The binder in this case covers a patch of loops and helices, edged by a strand, on a UPF0033 domain-containing protein. The surface mixes exposed backbone, hydrophobic side chains and charges of both signs. The binder is an antibody Fv, numbered sequentially along each chain. Every structure and every effect on binding described here is computed, not measured.

Target sequence: MTKYSLDVTGEICPYPLMLTKQKMGTLTTGDQLVVMVDYAKSVEDIPRWAKEEGHSVVAISEVGGTQWEIVLEKV

Starting binder: VH: EVKLVESGGGLVQPGGSLKLSCAASGITLKNNQMSWVRQTPEKRLEWVAYIPKHSTFTYYPDTVKGRFTISRDNAKNSLYLQMSSLRSEDTAMYYCARFYLKKYSSDDKDVWGAGTTVTVSS VL: DIQMTQSPSSLSASLGGKVTITCKASQDIENYLAWYQHKPGKGPRLLIQYASTLEPDIPSRFTGSGSGRDYSFSISNLEPEDIAIYYCLQFDDELTFGGGTQLEIK

The first round makes heavy-chain p.Ser35Met in CDR-H1. Ser35 has no assignable contacts, since the starting binder cannot be placed reliably. The binder with this change is predicted to outbind the start by far and becomes the baseline. Met35 only grazes target Ile12, so the longer hydrophobic side chain may act indirectly, by supporting the binding loops.

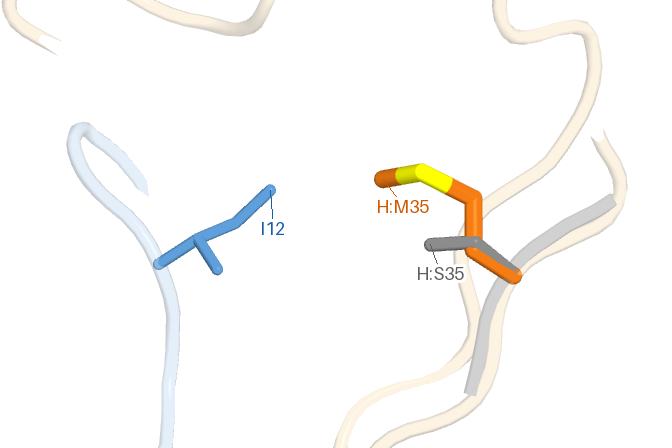
Heavy-chain p.Ser35Met near target Ile12, with the old side chain gray, the new one orange and the target blue. Dashes in these pictures mark polar contacts in a single prediction; the text counts only contacts that most of the models share.

The next round pairs heavy-chain p.Phe57Leu with light-chain p.Glu94Ile. Phe57 rests on target Gln22, while Glu94 hydrogen-bonds to target Cys13 and Tyr15 and lies against Pro14. With both included, the binder is expected to track the baseline closely, and neither is kept. Leu57 still meets Gln22, and Ile94 retains only Pro14, suggesting that Glu94's hydrogen bonds are dispensable.

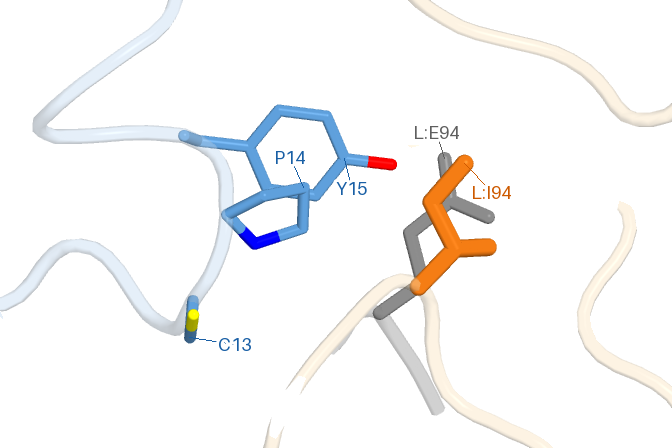
Light-chain p.Glu94Ile with target Cys13, Pro14 and Tyr15.

Heavy-chain p.Tyr50Arg and p.Tyr59Asp follow in CDR-H2. Tyr50 hydrogen-bonds to target Glu11 and the Ile12 backbone and presses against Ile12 and Tyr15; Tyr59 covers target Tyr15 and Met18. This variant is predicted to be far less able to bind and is dropped. No reliable arrangement emerges, plausibly because charges replace the rings covering a hydrophobic patch.

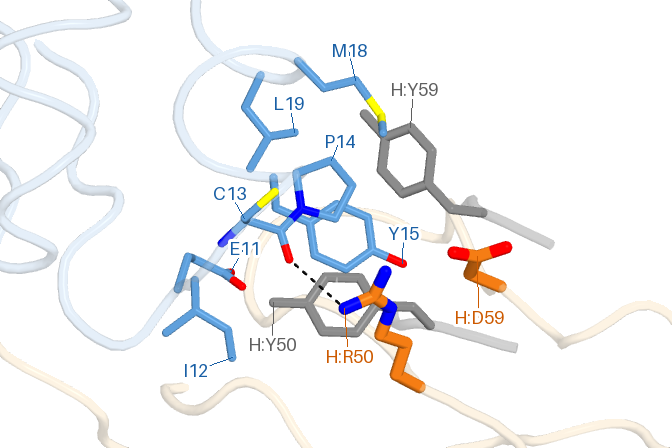
Heavy-chain p.Tyr50Arg and p.Tyr59Asp beside target Glu11, Ile12, Tyr15 and Met18.

Heavy-chain p.Lys53Leu comes with light-chain p.Asp92Lys and p.Asp93Ala. Lys53 forms a salt bridge with target Asp7 and hydrogen-bonds to Thr9 and Glu11. Asp92 pairs with target Lys41, and Asp93 brushes Cys13 and Pro14. The model flags an affinity loss, so the baseline stands. The binder shifts, Leu53 keeps only the backbone bond to Glu11, and both light-chain residues merely skim Pro14. Either lost salt bridge could be responsible.

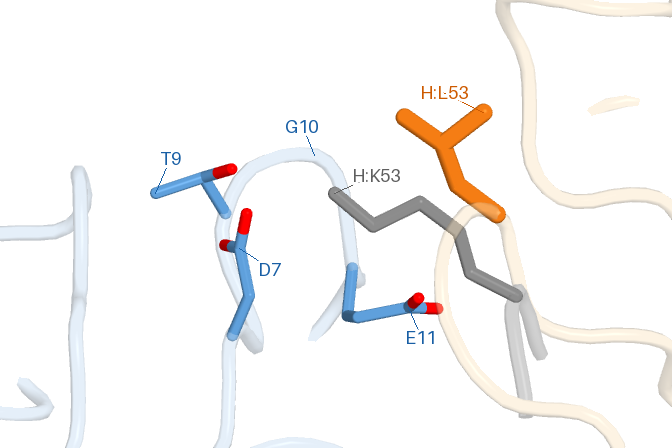
Heavy-chain p.Lys53Leu with target Asp7, Thr9 and Glu11.

Heavy-chain p.Lys53Ser and p.Phe57Gln replace the same lysine and the ring on target Gln22. Together they probably impair binding in the model and are discarded. The complex no longer settles convincingly; serine is presumably too short to reach Asp7, although Gln57 may contribute.

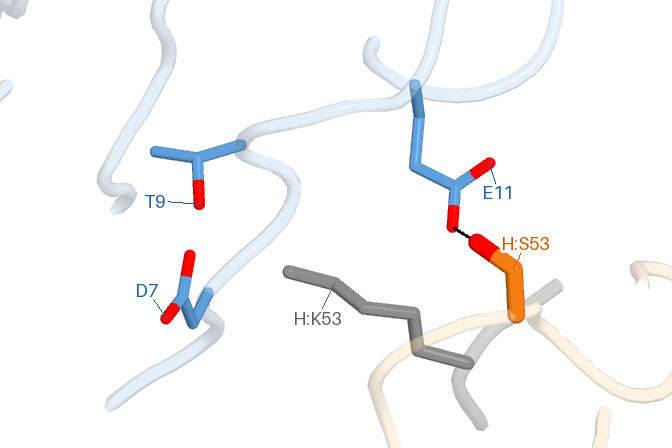
Heavy-chain p.Lys53Ser with target Asp7, Thr9 and Glu11.

Another round combines heavy-chain p.Tyr50Ser, at the ring contacting target Glu11, Ile12 and Tyr15, with light-chain p.Asp93Arg, at the fringe near Cys13 and Pro14. The binder with these changes roughly matches the baseline in prediction and does not replace it. Arg93 hardly engages, while Ser50 contacts Tyr15. Heavy-chain Gln33 moves from target Gly10 to the Ile12 backbone and Tyr15, perhaps compensating for the missing ring.

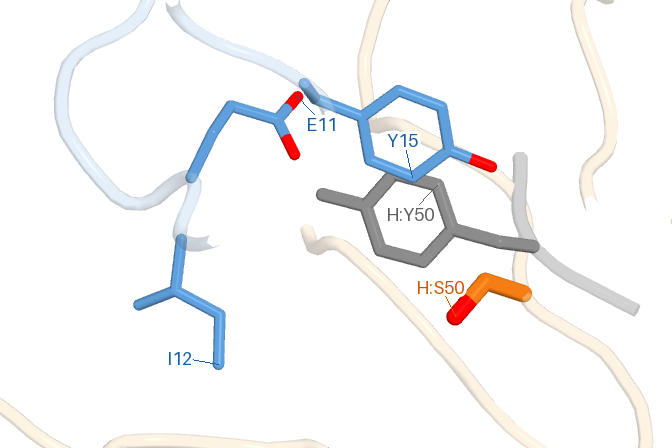
Heavy-chain p.Tyr50Ser with target Glu11, Ile12 and Tyr15.

Heavy-chain p.Lys53His alone alters the residue linking target Asp7, Thr9 and Glu11. As long as it is included, the binder is expected to fall far below the baseline, so lysine stays. No dependable complex forms. Histidine is shorter and mostly uncharged, which suggests that this site needs lysine's reach and charge.

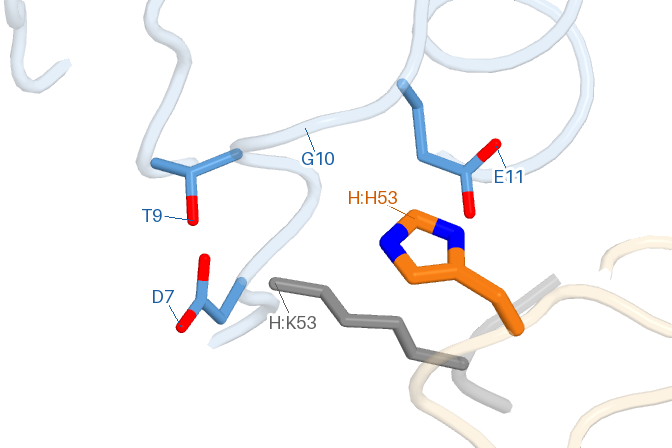
Heavy-chain p.Lys53His beside target Asp7, Thr9, Gly10 and Glu11.

Next come heavy-chain p.His54Ser and p.Phe57Glu. His54 lightly touches target Leu6 and Asp7, and Phe57 leans on Gln22. The variant is computed to be less able to bind and is set aside. Both new residues make only glancing contacts, Ser54 with Glu11 and Glu57 with Leu19 and Gln22. The binder shifts and loses hydrogen bonds to the Gly10 and Ile12 backbone, which may outweigh a new salt bridge from light-chain Asp93 to target Lys21.

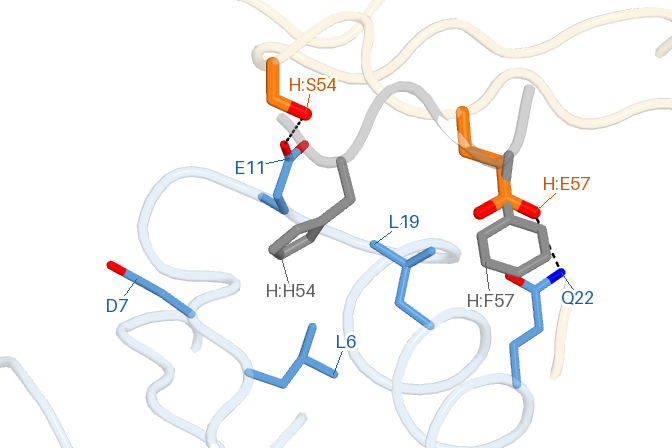
Heavy-chain p.Phe57Glu and p.His54Ser near target Asp7, Glu11, Leu19 and Gln22.

Light-chain p.Phe91His changes a CDR-L3 residue that lies against target Tyr39 and bonds to it through its own backbone. The prediction is little effect on affinity, and the baseline is retained. His91 preserves both contacts and adds a hydrogen bond to Tyr39, possibly offset by heavy-chain Tyr100 losing its bond to target Asp38.

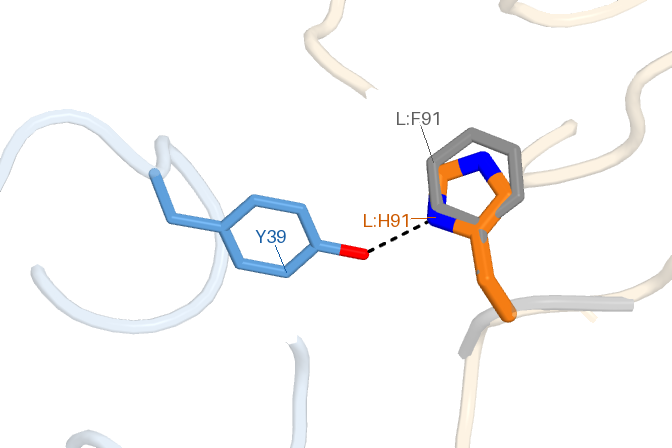
Light-chain p.Phe91His with target Tyr39.

Heavy-chain p.Tyr59Arg replaces the ring over target Tyr15 and Met18. It probably makes no difference to modelled binding and is not adopted. Arg59 covers the same residues, its long aliphatic stem apparently standing in for the ring.

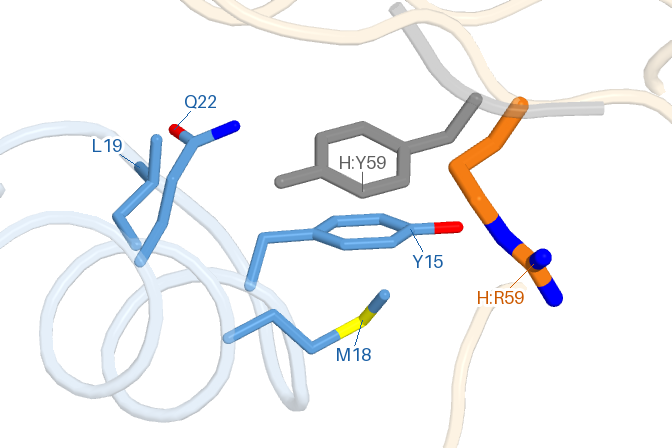
Heavy-chain p.Tyr59Arg with target Tyr15, Met18, Leu19 and Gln22.

Heavy-chain p.Tyr50Gly and light-chain p.Asp92Gly remove the ring beside target Glu11, Ile12 and Tyr15 and the salt bridge to Lys41. The binder with both is predicted to underperform the baseline, which stands. Gly50 offers only a backbone bond to Tyr15, and Gly92 scarcely meets the target. Lost packing, lost charge pairing or added flexibility could each contribute.

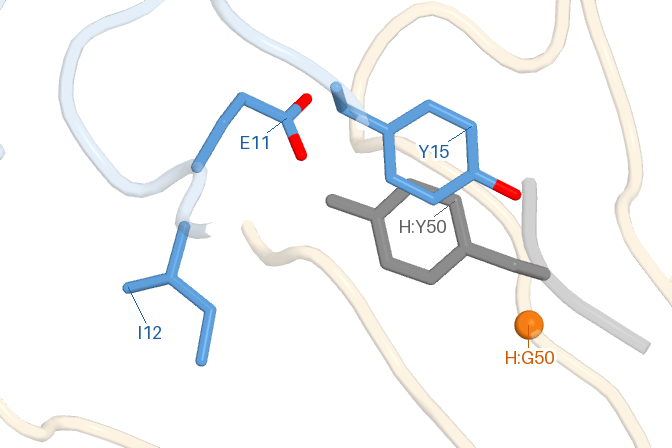
Heavy-chain p.Tyr50Gly with target Glu11, Ile12 and Tyr15.

Heavy-chain p.Phe57Trp and p.Phe99Lys arrive with light-chain p.Leu95Ile. Phe57 contacts target Gln22, Phe99 in CDR-H3 grazes Gly10, and Leu95 sits against Ile12. With these included, the binder is expected to trail the baseline, and none is kept. Its placement becomes uncertain, leaving no contacts to explain the loss, though burying a charge near Ile12 could be costly.

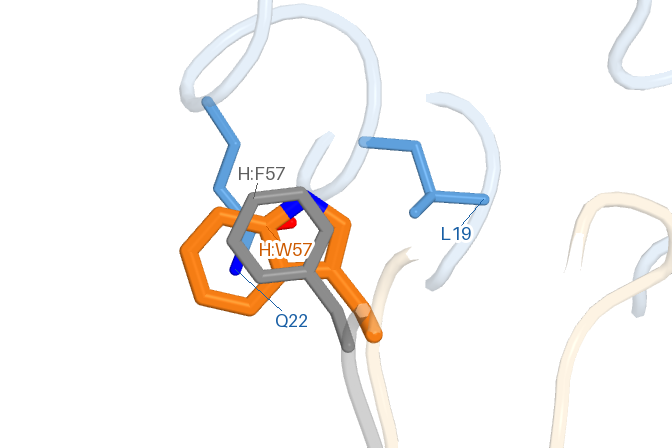
Heavy-chain p.Phe57Trp, laid onto the earlier complex, with target Leu19 and Gln22.

Light-chain p.Tyr32Leu, in CDR-L1, joins p.Phe91His; both original rings rest on target Tyr39. The variant is predicted to be better able to bind and becomes the baseline. Leu32 spans target Cys13, Tyr39 and Lys41, and His91 now hydrogen-bonds to the Cys13 backbone. Heavy-chain Phe99 and Leu101 close onto target Ile12. Since His91 alone is neutral, the gain seems to require Leu32, whose smaller size may let its neighbor reposition.

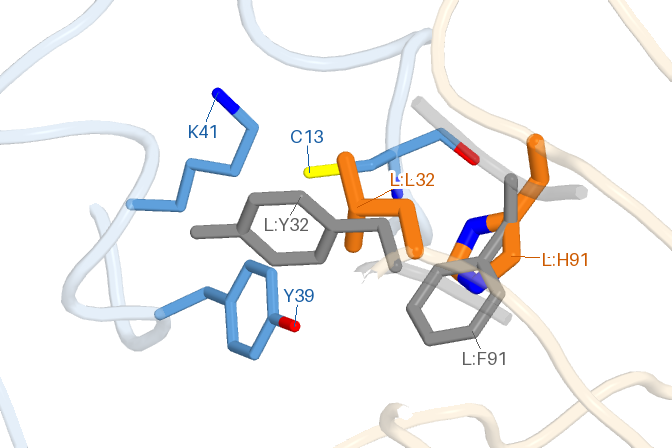
Light-chain p.Tyr32Leu and p.Phe91His with target Cys13, Tyr39 and Lys41.

The following round tries heavy-chain p.Lys53Arg and light-chain p.His91Trp, at the residues bonded to target Asp7, Thr9 and Glu11 and to Cys13, respectively. The model flags a large affinity loss, and both are dropped. The binder cannot be positioned with confidence. Arginine preserves the charge, so the bulk of either replacement may be the obstacle.

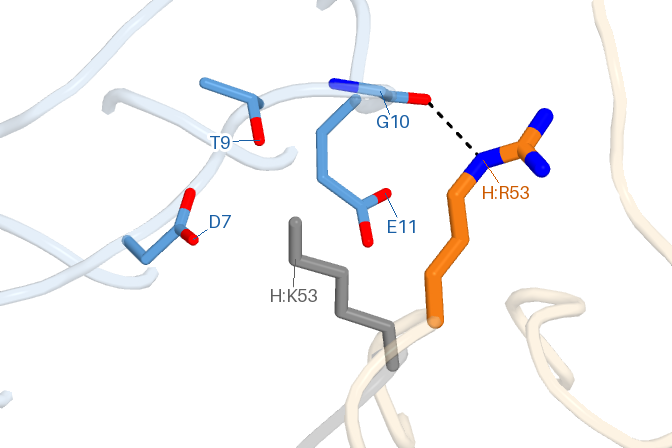
Heavy-chain p.Lys53Arg beside target Asp7, Thr9, Gly10 and Glu11.

Heavy-chain p.Tyr59His is paired with p.Tyr100Phe. Tyr59 now covers target Tyr15, Met18 and Leu19 and hydrogen-bonds to Gln22, while Tyr100 brushes Ile12. The pair probably weakens computed binding and is not retained. His59 reaches only Tyr15 and Met18, Phe100 has no stable contact, and heavy-chain Leu101 leaves Ile12. Thinner hydrophobic coverage is a plausible cause.

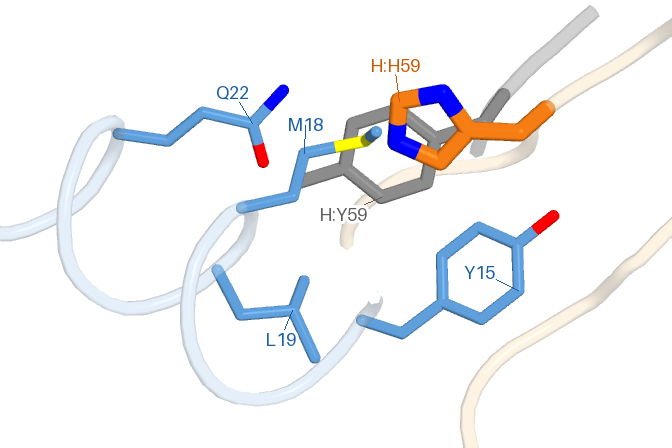
Heavy-chain p.Tyr59His with target Tyr15, Met18, Leu19 and Gln22.

Heavy-chain p.Lys103Pro accompanies light-chain p.Asp92Tyr. Lys103 skims target Tyr39, and Asp92 holds the salt bridge to Lys41. The binder with these changes is predicted to outbind the baseline and takes its place. Pro103 settles against Tyr39, Tyr92 lightly touches target Pro14 and Arg48, and heavy-chain His54 gains a hydrogen bond to Asp7. Proline may stiffen CDR-H3, though the changes cannot be separated; the Asp92 salt bridge appears expendable here.

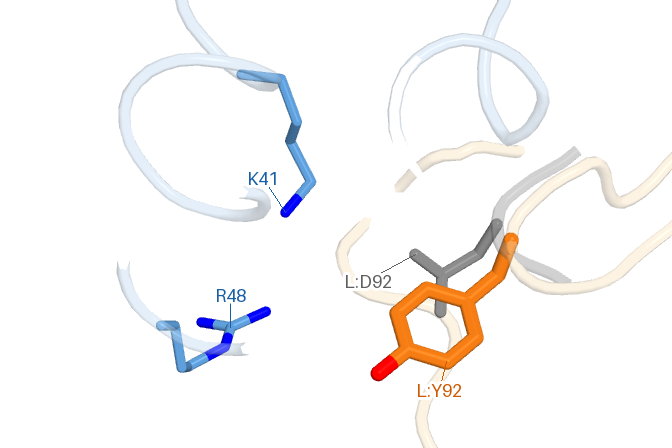
Light-chain p.Asp92Tyr with target Lys41 and Arg48.

Heavy-chain p.Tyr50Ser returns, now with p.Phe57Tyr. Tyr50 bonds to target Glu11 and covers Ile12 and Tyr15; Phe57 lies on Leu19 and Gln22. With both included, the binder is expected to fall far short of the baseline, which is kept. Ser50 contacts Tyr15, and Tyr57 engages Tyr15, Met18 and Gln22, but the binder shifts and loses hydrogen bonds to Gly10 and Asp7. Because Ser50 is tolerated in an earlier round, the combination or the altered background may be responsible.

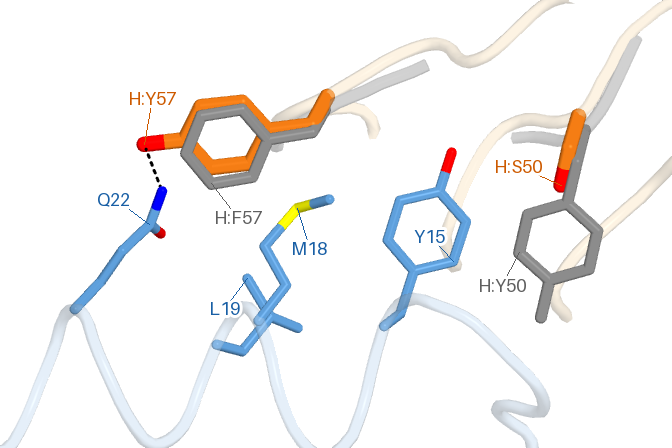
Heavy-chain p.Phe57Tyr and p.Tyr50Ser with target Tyr15, Met18, Leu19 and Gln22.

Heavy-chain p.Pro52Val, p.Phe57Thr and p.Phe99Pro are made together. Pro52 contacts target Leu19, Phe57 contacts Leu19 and Gln22, and Phe99 contacts Ile12. The variant is predicted to be better able to bind and becomes the baseline. Val52 spans Glu11 and Leu19, Thr57 keeps Leu19, and Pro99 keeps Ile12. Heavy-chain Gln33 regains its packing against Gly10, and Tyr50 its bond to the Ile12 backbone, suggesting that the set collectively seats the target loop more closely.

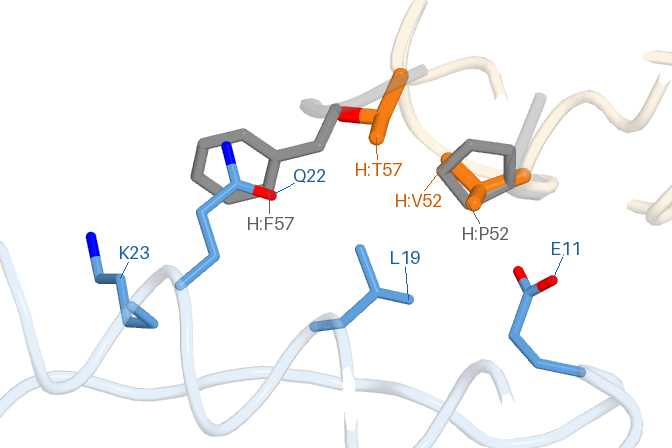
Heavy-chain p.Phe57Thr and p.Pro52Val with target Glu11, Leu19, Gln22 and Lys23.

This is the best design overall, with a confidently modelled interface and predicted binding far better than at the start. It carries heavy-chain p.Ser35Met, p.Pro52Val, p.Phe57Thr, p.Phe99Pro and p.Lys103Pro, and light-chain p.Tyr32Leu, p.Phe91His and p.Asp92Tyr.

Final binder: VH: EVKLVESGGGLVQPGGSLKLSCAASGITLKNNQMMWVRQTPEKRLEWVAYIVKHSTTTYYPDTVKGRFTISRDNAKNSLYLQMSSLRSEDTAMYYCARPYLKPYSSDDKDVWGAGTTVTVSS VL: DIQMTQSPSSLSASLGGKVTITCKASQDIENLLAWYQHKPGKGPRLLIQYASTLEPDIPSRFTGSGSGRDYSFSISNLEPEDIAIYYCLQHYDELTFGGGTQLEIK

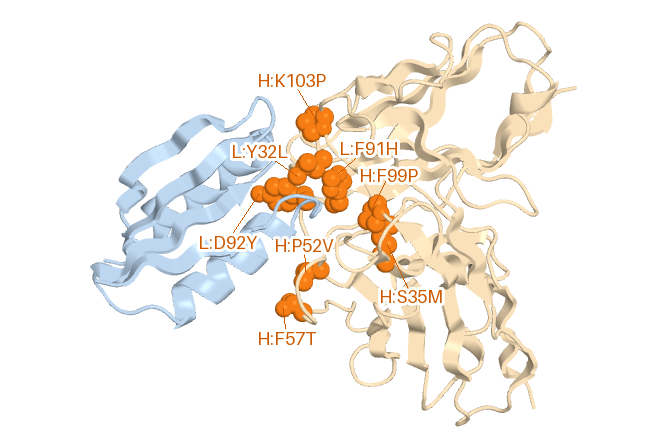
The final complex, with the target pale blue, the binder pale orange and the changed side chains as orange spheres.

For this target, the predictions favor a binder that hydrogen-bonds along the stretch from Asp7 to Cys13. Heavy-chain Lys53 addresses Asp7, Thr9 and Glu11, supported by heavy-chain Gln33, Tyr50 and His54, while light-chain His91 bonds to the Cys13 backbone. Around these bonds they favor nonpolar cover: heavy-chain Tyr50, Pro99 and Leu101 on target Ile12, with Met35 nearby; Val52 and Thr57 on Leu19; a ring or long side chain at heavy-chain 59 over Tyr15 and Met18; and Pro103 on Tyr39. Light-chain Leu32 and Leu95 cover Cys13 and Tyr15, respectively. Complementary charges complete the rim, with heavy-chain Lys102 at target Asp38 and light-chain Glu30 at Lys41 and Arg48, although neither is tested directly.

The predictions disfavor replacing heavy-chain Lys53, since every variant lacking it fares worse. They also argue against charging heavy-chain 50 and 59 together, and against combinations that place tryptophan at heavy-chain 57 or light-chain 91. New contacts are not enough when the binder shifts and gives up its hydrogen bonds to the target loop.